# A nanobody against a Clostridiaceae nucleotidyltransferase domain

Let's begin with the surface the nanobody covered. It had a greasy helical face of phenylalanine and leucines, with acidic side chains running alongside it and onto the neighbouring loops and strands. It belonged to our target, a polymerase beta nucleotidyltransferase domain-containing protein from Clostridiaceae.

Target sequence: MKDKIKNILNVHGIDVCFLFGSYGTSRFNEDSDIDIAILGDIDFLDTLPLLEKLEDELKREVDLIKADEVYPIIQLAIAHRCDIVFCKDNKKLQSFLLKSKKWYEEEYRFWKKCYAAEY

Starting nanobody: QVQLVETGGGLVQPGGSLRLSCTASGFTFSYYKMHWVRQAPGKGLEWLSSISNRGLFTSYADSVKGRFTISRDNAKNTLYLQMNSLQPDDTAVYFCARAAPGGGRFAMDYWGQGTQVTVSS

A model of the two together, with the target as the first chain:
Amino acid sequence: MKDKIKNILNVHGIDVCFLFGSYGTSRFNEDSDIDIAILGDIDFLDTLPLLEKLEDELKREVDLIKADEVYPIIQLAIAHRCDIVFCKDNKKLQSFLLKSKKWYEEEYRFWKKCYAAEY
Amino acid sequence: QVQLVETGGGLVQPGGSLRLSCTASGFTFSYYKMHWVRQAPGKGLEWLSSISNRGLFTSYADSVKGRFTISRDNAKNTLYLQMNSLQPDDTAVYFCARAAPGGGRFAMDYWGQGTQVTVSS
């Protein structure tokens, strides 16, 4: 699976590619979506042919997202799992991981304290 | 200017059926994954169903699986929701939503005004 994803997504404008979501968990089955996150400057319209090729090759729905453009809690989930398909720019990867760790240490702990005050 | 307009809501008895439509304009409809979402009185938004841009793949929340069917007609720029076996708990305002570019099912950037569905008990 990772080799097919890499062969399709290793194009100009995609520098890092992650798997996340149910793939690689006990919840994953034949009907599960494939969740893929990317870092890079690729434009939305240029991702459409890649997404369609992925769906055709994998015979599954693929959700292709930009890892740094989703809600912070989703970014943290991607970074915590850190399931890399390929990385062509280690600086972008490390910057993304650091941002997510900083969010966890500064914002999530604060958020957890606010809600845990009930218990 | 992106517009999504839901129609087909109304009053229905428990066990009844309705078909909702969402007409899209101001963007290339066939490029986007689409969603149905509802909001019951006094409650938050509940995602119900999604359909891929080409219509090849669909997904459903457990609460509606087997009763609701999402579909699309890209030639008519229209999204549909067939709702069967309706129950009072299905009473809500129903919205269609466009997936945000690069956000997949995690982000929605445009919404319709909604259509009211009321299932009287």

Every structure and outcome here is a computed prediction, plausible but untested by experiment. Numbering is sequential along each chain, not by an antibody scheme. Each candidate carried replacements in the binder and was compared with the baseline, the best design up to that point.

## Gly102→Leu

Gly102, in CDR3, made a backbone-to-backbone hydrogen bond with target Lys66. Following Gly102→Leu, the complex was predicted to be more stable, and this became the baseline.

Leucine kept that bond and nestled against target Phe44, Thr47, Leu64, Ile65 and Lys66. Covering this largely hydrophobic patch probably outweighed a lost hydrogen bond between binder Asn53 and target Glu52.

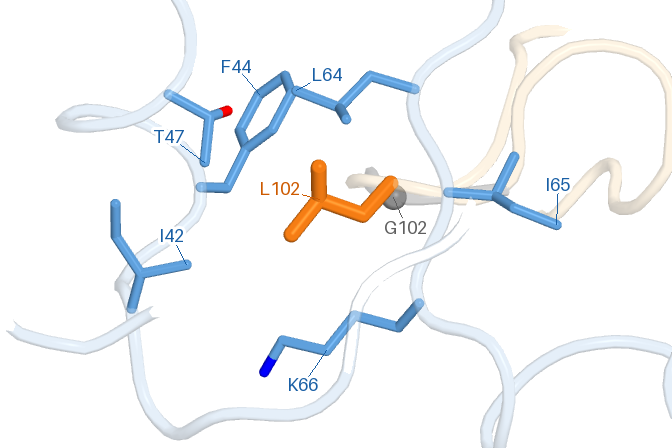
Gly102→Leu, old residue gray and new orange, with target residues including Phe44, Leu64 and Lys66 in blue. Only one of the repeated predictions is pictured each time, with dashes for its possible hydrogen bonds; only those that persist from model to model count as bonds in the text.

## Arg54→Tyr

Arg54, in CDR2, formed salt bridges with target Glu52, Glu55 and Asp56. Next to the baseline, the tyrosine candidate was predicted to bind far worse. Tyrosine only grazed Glu52, and a neutral ring presumably could not replace a positive charge beside this acidic cluster.

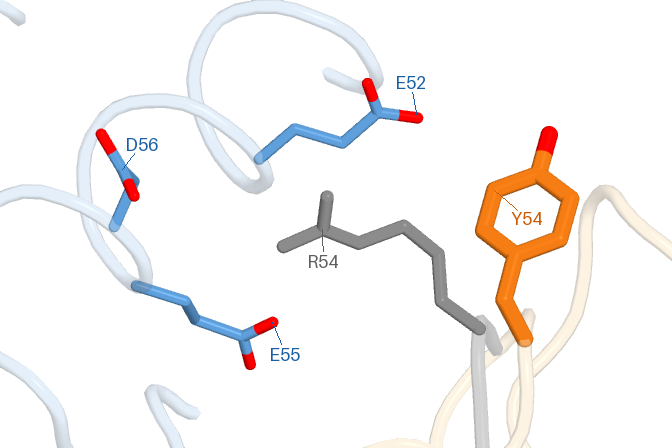
Arg54→Tyr beside target Glu52, Glu55 and Asp56.

## Ser52→Ile/Phe57→Ser

In CDR2, Ser52 brushed target Glu55 and Glu61, while Phe57 lay across Glu55, Lys59, Arg60 and Glu61. The takeaway for this pair: predicted binding deteriorated sharply. No reliable bound arrangement emerged. Losing the ring, crowding position 52, or both could have been responsible.

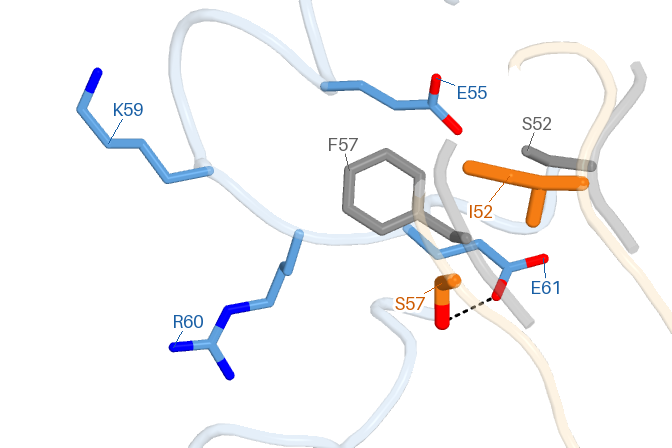
Ser52→Ile/Phe57→Ser with target Glu55, Lys59, Arg60 and Glu61.

## Tyr32→Met/Lys33→Asn

Over in CDR1, Tyr32 rested on target Phe44, and Lys33 formed salt bridges with target Glu61 and Asp63. Once both replacements were made, the binder was expected to hold on far more loosely. Its placement became uncertain. Lost charge pairing was a plausible cause, though this candidate could not separate the two changes.

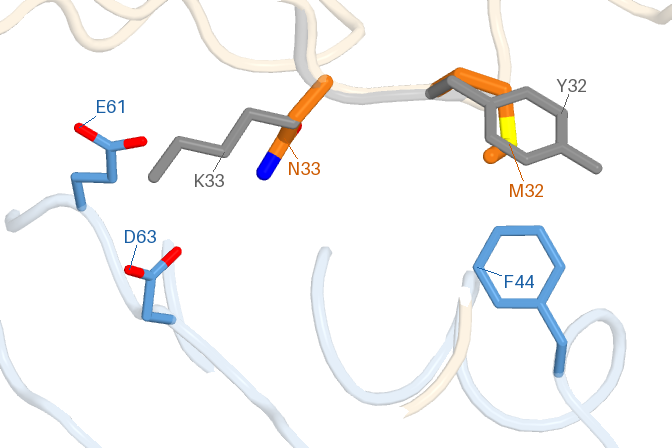
Tyr32→Met/Lys33→Asn laid onto the baseline pose, near target Phe44, Glu61 and Asp63.

## Tyr31→Asn/Ser59→Met

Tyr31, in CDR1, leaned on target Leu45 and Leu48, and Ser59, in CDR2, just reached target Glu61. Following these replacements, the modelled complex was about equally stable, so the baseline stayed.

Asn31 still met Leu48, while Met59 skimmed target Asp33. Both positions seemed tolerant, although opposing effects might have cancelled.

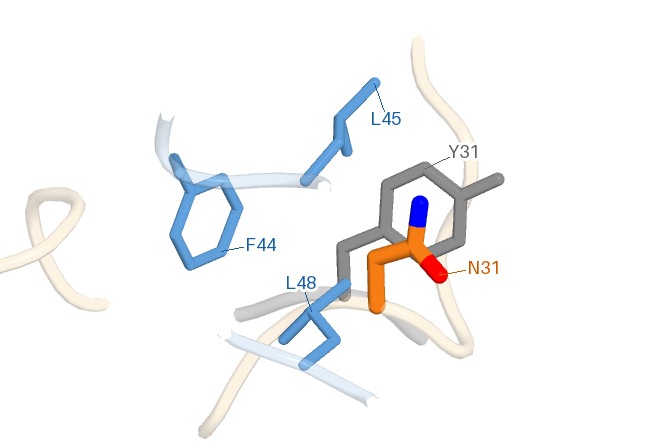
Tyr31→Asn against target Phe44, Leu45 and Leu48.

## Phe106→Tyr

Phe106, in CDR3, sat among target Phe20, Ile65, Val70 and Ile74. Compared with the baseline, the tyrosine candidate was predicted to bind about equally well, and it was not kept.

The ring retained those neighbours and added a hydrogen bond to target Asp35, plus a backbone one with target Tyr71. Why no gain? Perhaps the new bonds only repaid the cost of stripping water from polar groups.

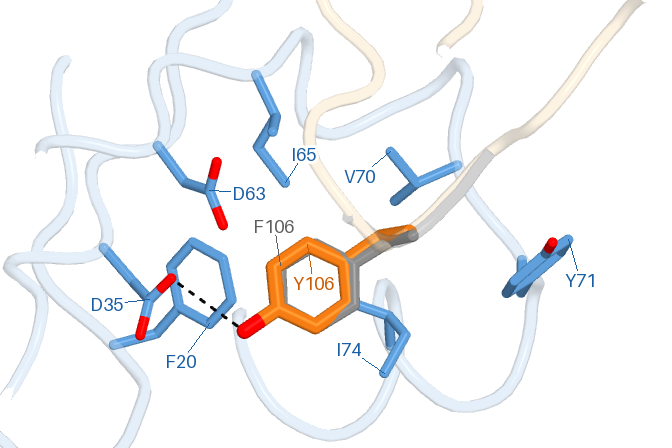
Phe106→Tyr among target Phe20, Asp35, Ile65, Val70, Tyr71 and Ile74.

## Lys33→His/Phe106→Lys

This candidate changed both the lysine paired with target Glu61 and Asp63 and the ring beside target Phe20 and Ile65. The upshot: computed binding deteriorated greatly. The binder could not be placed with confidence. Histidine is mostly neutral, and lysine suits greasy surroundings poorly, so either replacement might have hurt.

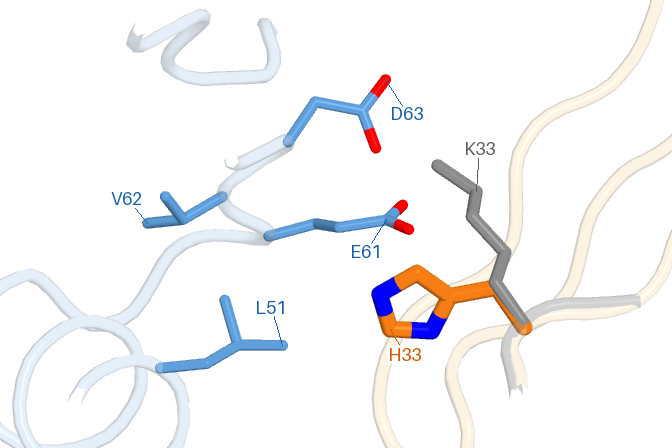
Lys33→His laid onto the baseline pose, near target Glu61 and Asp63.

## Lys33→Ala/Phe106→Tyr

The same positions changed again, one facing the target's acidic pair, the other its hydrophobic patch around Ile65. With these replacements in place, the binder was predicted to bind much more loosely, and no dependable pose was found. Remember that Phe106→Tyr alone made little difference, which pointed to the missing lysine.

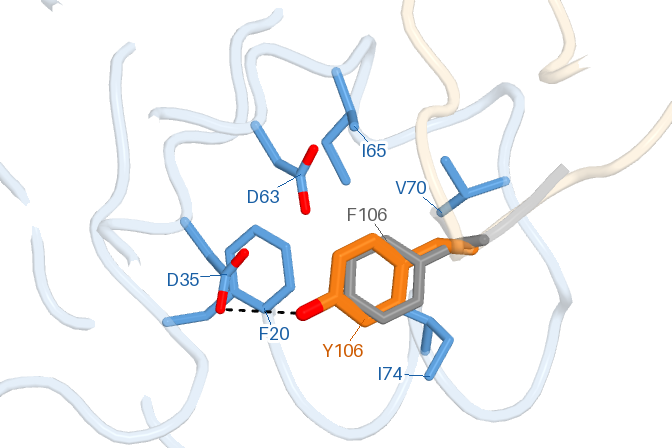
Phe106→Tyr with target Phe20, Asp35, Ile65, Val70 and Ile74.

## Lys33→His

Here Lys33, the partner of target Glu61 and Asp63, was replaced alone. Following Lys33→His, the complex was computed to be far less stable, with no trustworthy geometry. This replacement was therefore damaging by itself, probably because histidine lacked lysine's reach and steady charge.

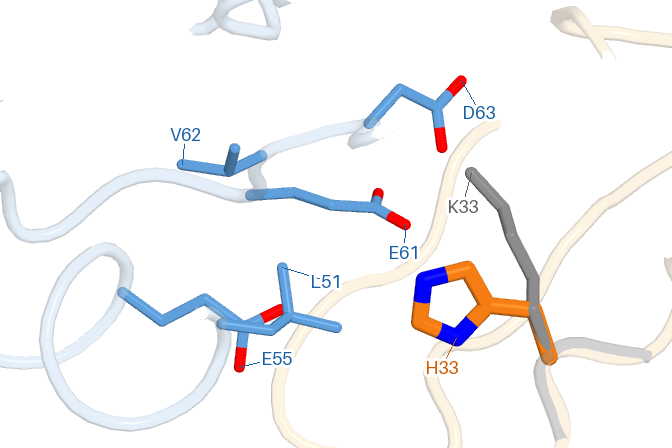
Lys33→His superimposed on the baseline pose, with target Glu55, Glu61 and Asp63.

## Phe57→Arg/Thr58→Ala

In CDR2, Phe57 covered target Glu55 and the loop from Lys59 to Glu61, while Thr58 lightly touched Glu61. Next to the baseline, this candidate was predicted to bind worse.

Arg57 and Ala58 kept the same neighbours, and binder Ser59 even gained a hydrogen bond to Glu61. The contacts did not explain the decline.

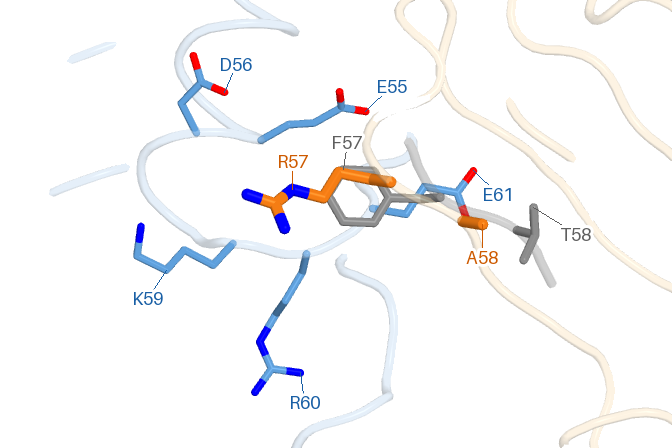
Phe57→Arg/Thr58→Ala beside target Glu55, Lys59, Arg60 and Glu61.

## Pro101→Lys

Pro101, in CDR3, pressed against target Phe44. The takeaway for Pro101→Lys: predicted binding fell steeply. The pose was too doubtful to read, but a flexible, charged chain may have both loosened the loop and suited the aromatic surface poorly.

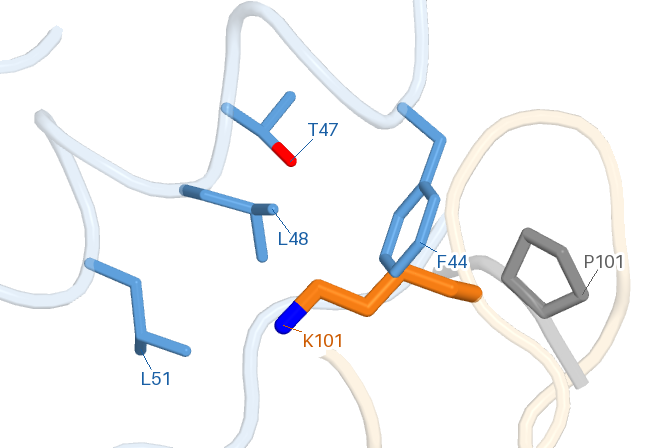
Pro101→Lys laid onto the baseline pose, near target Phe44, Thr47, Leu48 and Leu51.

## Lys33→Tyr

Next, an aromatic ring replaced the lysine bridging target Glu61 and Asp63. Once it carried tyrosine, the binder was expected to bind far more weakly. No convincing complex emerged, consistent with a hydroxyl being a poor substitute for a positive charge.

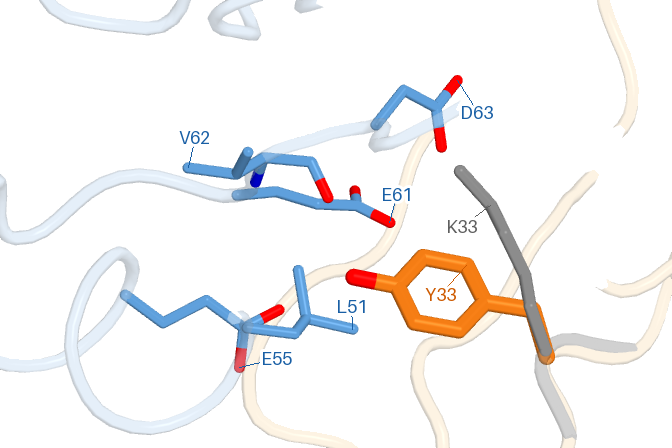
Lys33→Tyr overlaid on the baseline pose, with target Glu55, Glu61 and Asp63.

## Asn53→Phe/Gly103→Ser

Asn53, in CDR2, made only glancing contact with target Leu48 and Leu51, as did CDR3's Gly103 with target Leu64, Ile65 and Val70. Following both replacements, the modelled complex was more stable, and they joined Leu102 in the baseline.

Phe53 settled onto target Leu48, Leu51 and Glu52, while Ser103 stayed at the margin. Binder Ser52 now rested on target Glu61, though binder Arg105 lost its salt bridge to target Asp33 and some packing against Asp63. Covering the leucines seemed the likeliest benefit, but neither replacement was tried alone.

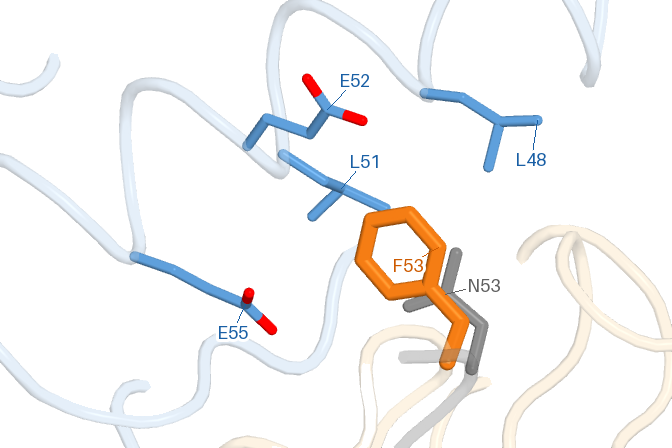
Asn53→Phe against target Leu48, Leu51, Glu52 and Glu55.

## Lys33→Tyr/Arg54→His

Lys33 still paired with target Glu61 and Asp63. Arg54 paired with target Glu55 and Asp56 and hydrogen-bonded to the backbone of Glu52. Against the new baseline, this candidate was predicted to bind far worse. Its position was unresolved, plausibly because positive charge had been removed opposite both acidic patches.

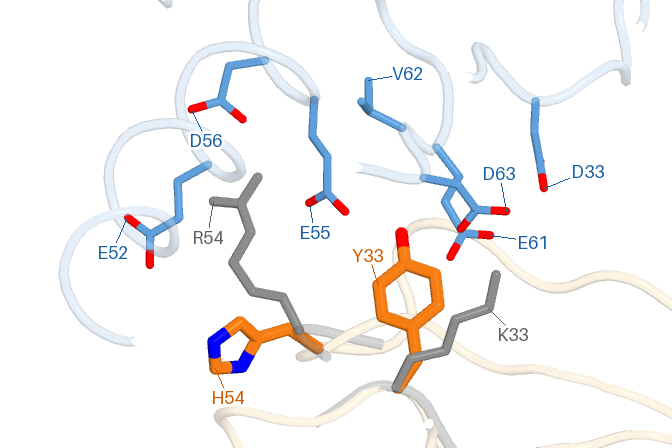
Lys33→Tyr/Arg54→His laid onto the baseline pose, with target Glu52, Glu55, Asp56, Glu61 and Asp63.

## Ser52→Arg

Ser52 lay against target Glu61. The verdict on Ser52→Arg: computed binding deteriorated severely, leaving no credible pose. You might have expected a salt bridge, but there may simply have been no room for arginine. The earlier candidate containing Ile52 fitted that reading too.

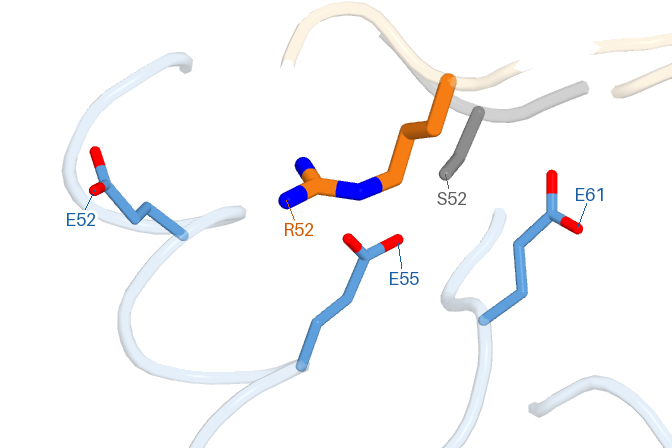
Ser52→Arg near target Glu52, Glu55 and Glu61.

## Phe57→Gly

Phe57 spanned target Glu55, Lys59, Arg60 and Glu61. With glycine there, the binder was predicted to bind far more loosely, and its placement was unclear. Together with the serine and arginine candidates, this suggested that the site needed a large side chain lying along the carbon portions of those charged residues.

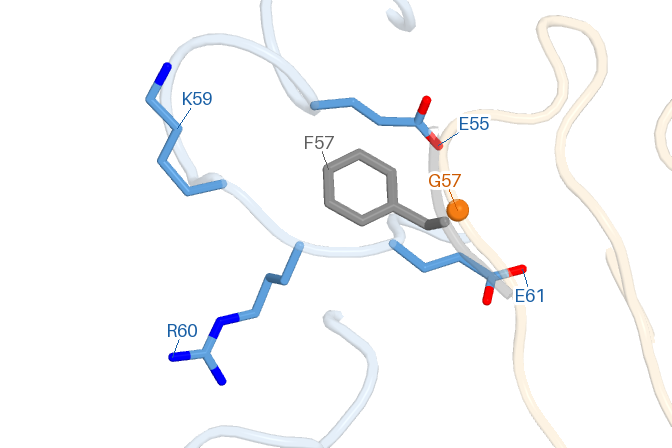
Phe57→Gly with target Glu55, Lys59, Arg60 and Glu61.

## Gly102→Leu/Asn53→Phe/Gly103→Ser

These replacements together gave the best design. It was predicted to bind far better than the starting nanobody, although confidence in its interface was only moderate.

Final sequence: QVQLVETGGGLVQPGGSLRLSCTASGFTFSYYKMHWVRQAPGKGLEWLSSISFRGLFTSYADSVKGRFTISRDNAKNTLYLQMNSLQPDDTAVYFCARAAPLSGRFAMDYWGQGTQVTVSS

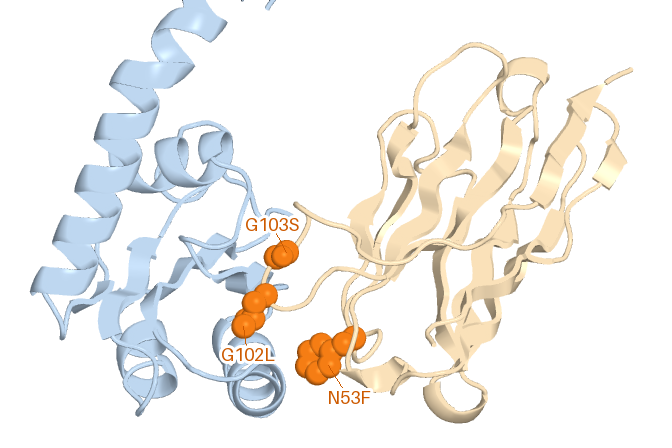
The whole final complex, target pale blue and binder pale orange, with Phe53, Leu102 and Ser103 side chains as orange spheres.

## What did this target want?

The predictions favored long, positive side chains at particular binder positions: Lys33 facing target Glu61 and Asp63, and Arg54 facing Glu55 and Asp56. Binder Arg105 also paired with target Asp35 and Asp63, but was never varied.

They also favored hydrophobic cover: binder Pro101 and Leu102 around target Phe44, binder Phe57 over the target loop at Lys59 to Glu61, and phenylalanine or tyrosine at binder position 106. Binder Phe53 on the target's helical leucines was favored in company with Ser103.

They argued against removing the charge at 33 or 54, shrinking 57, or putting a long, charged side chain at 52 or 101. Extra hydrogen bonds did not guarantee progress. The predicted gains came when more greasy surface was covered while Lys33 and Arg54 stayed paired with the target's acids.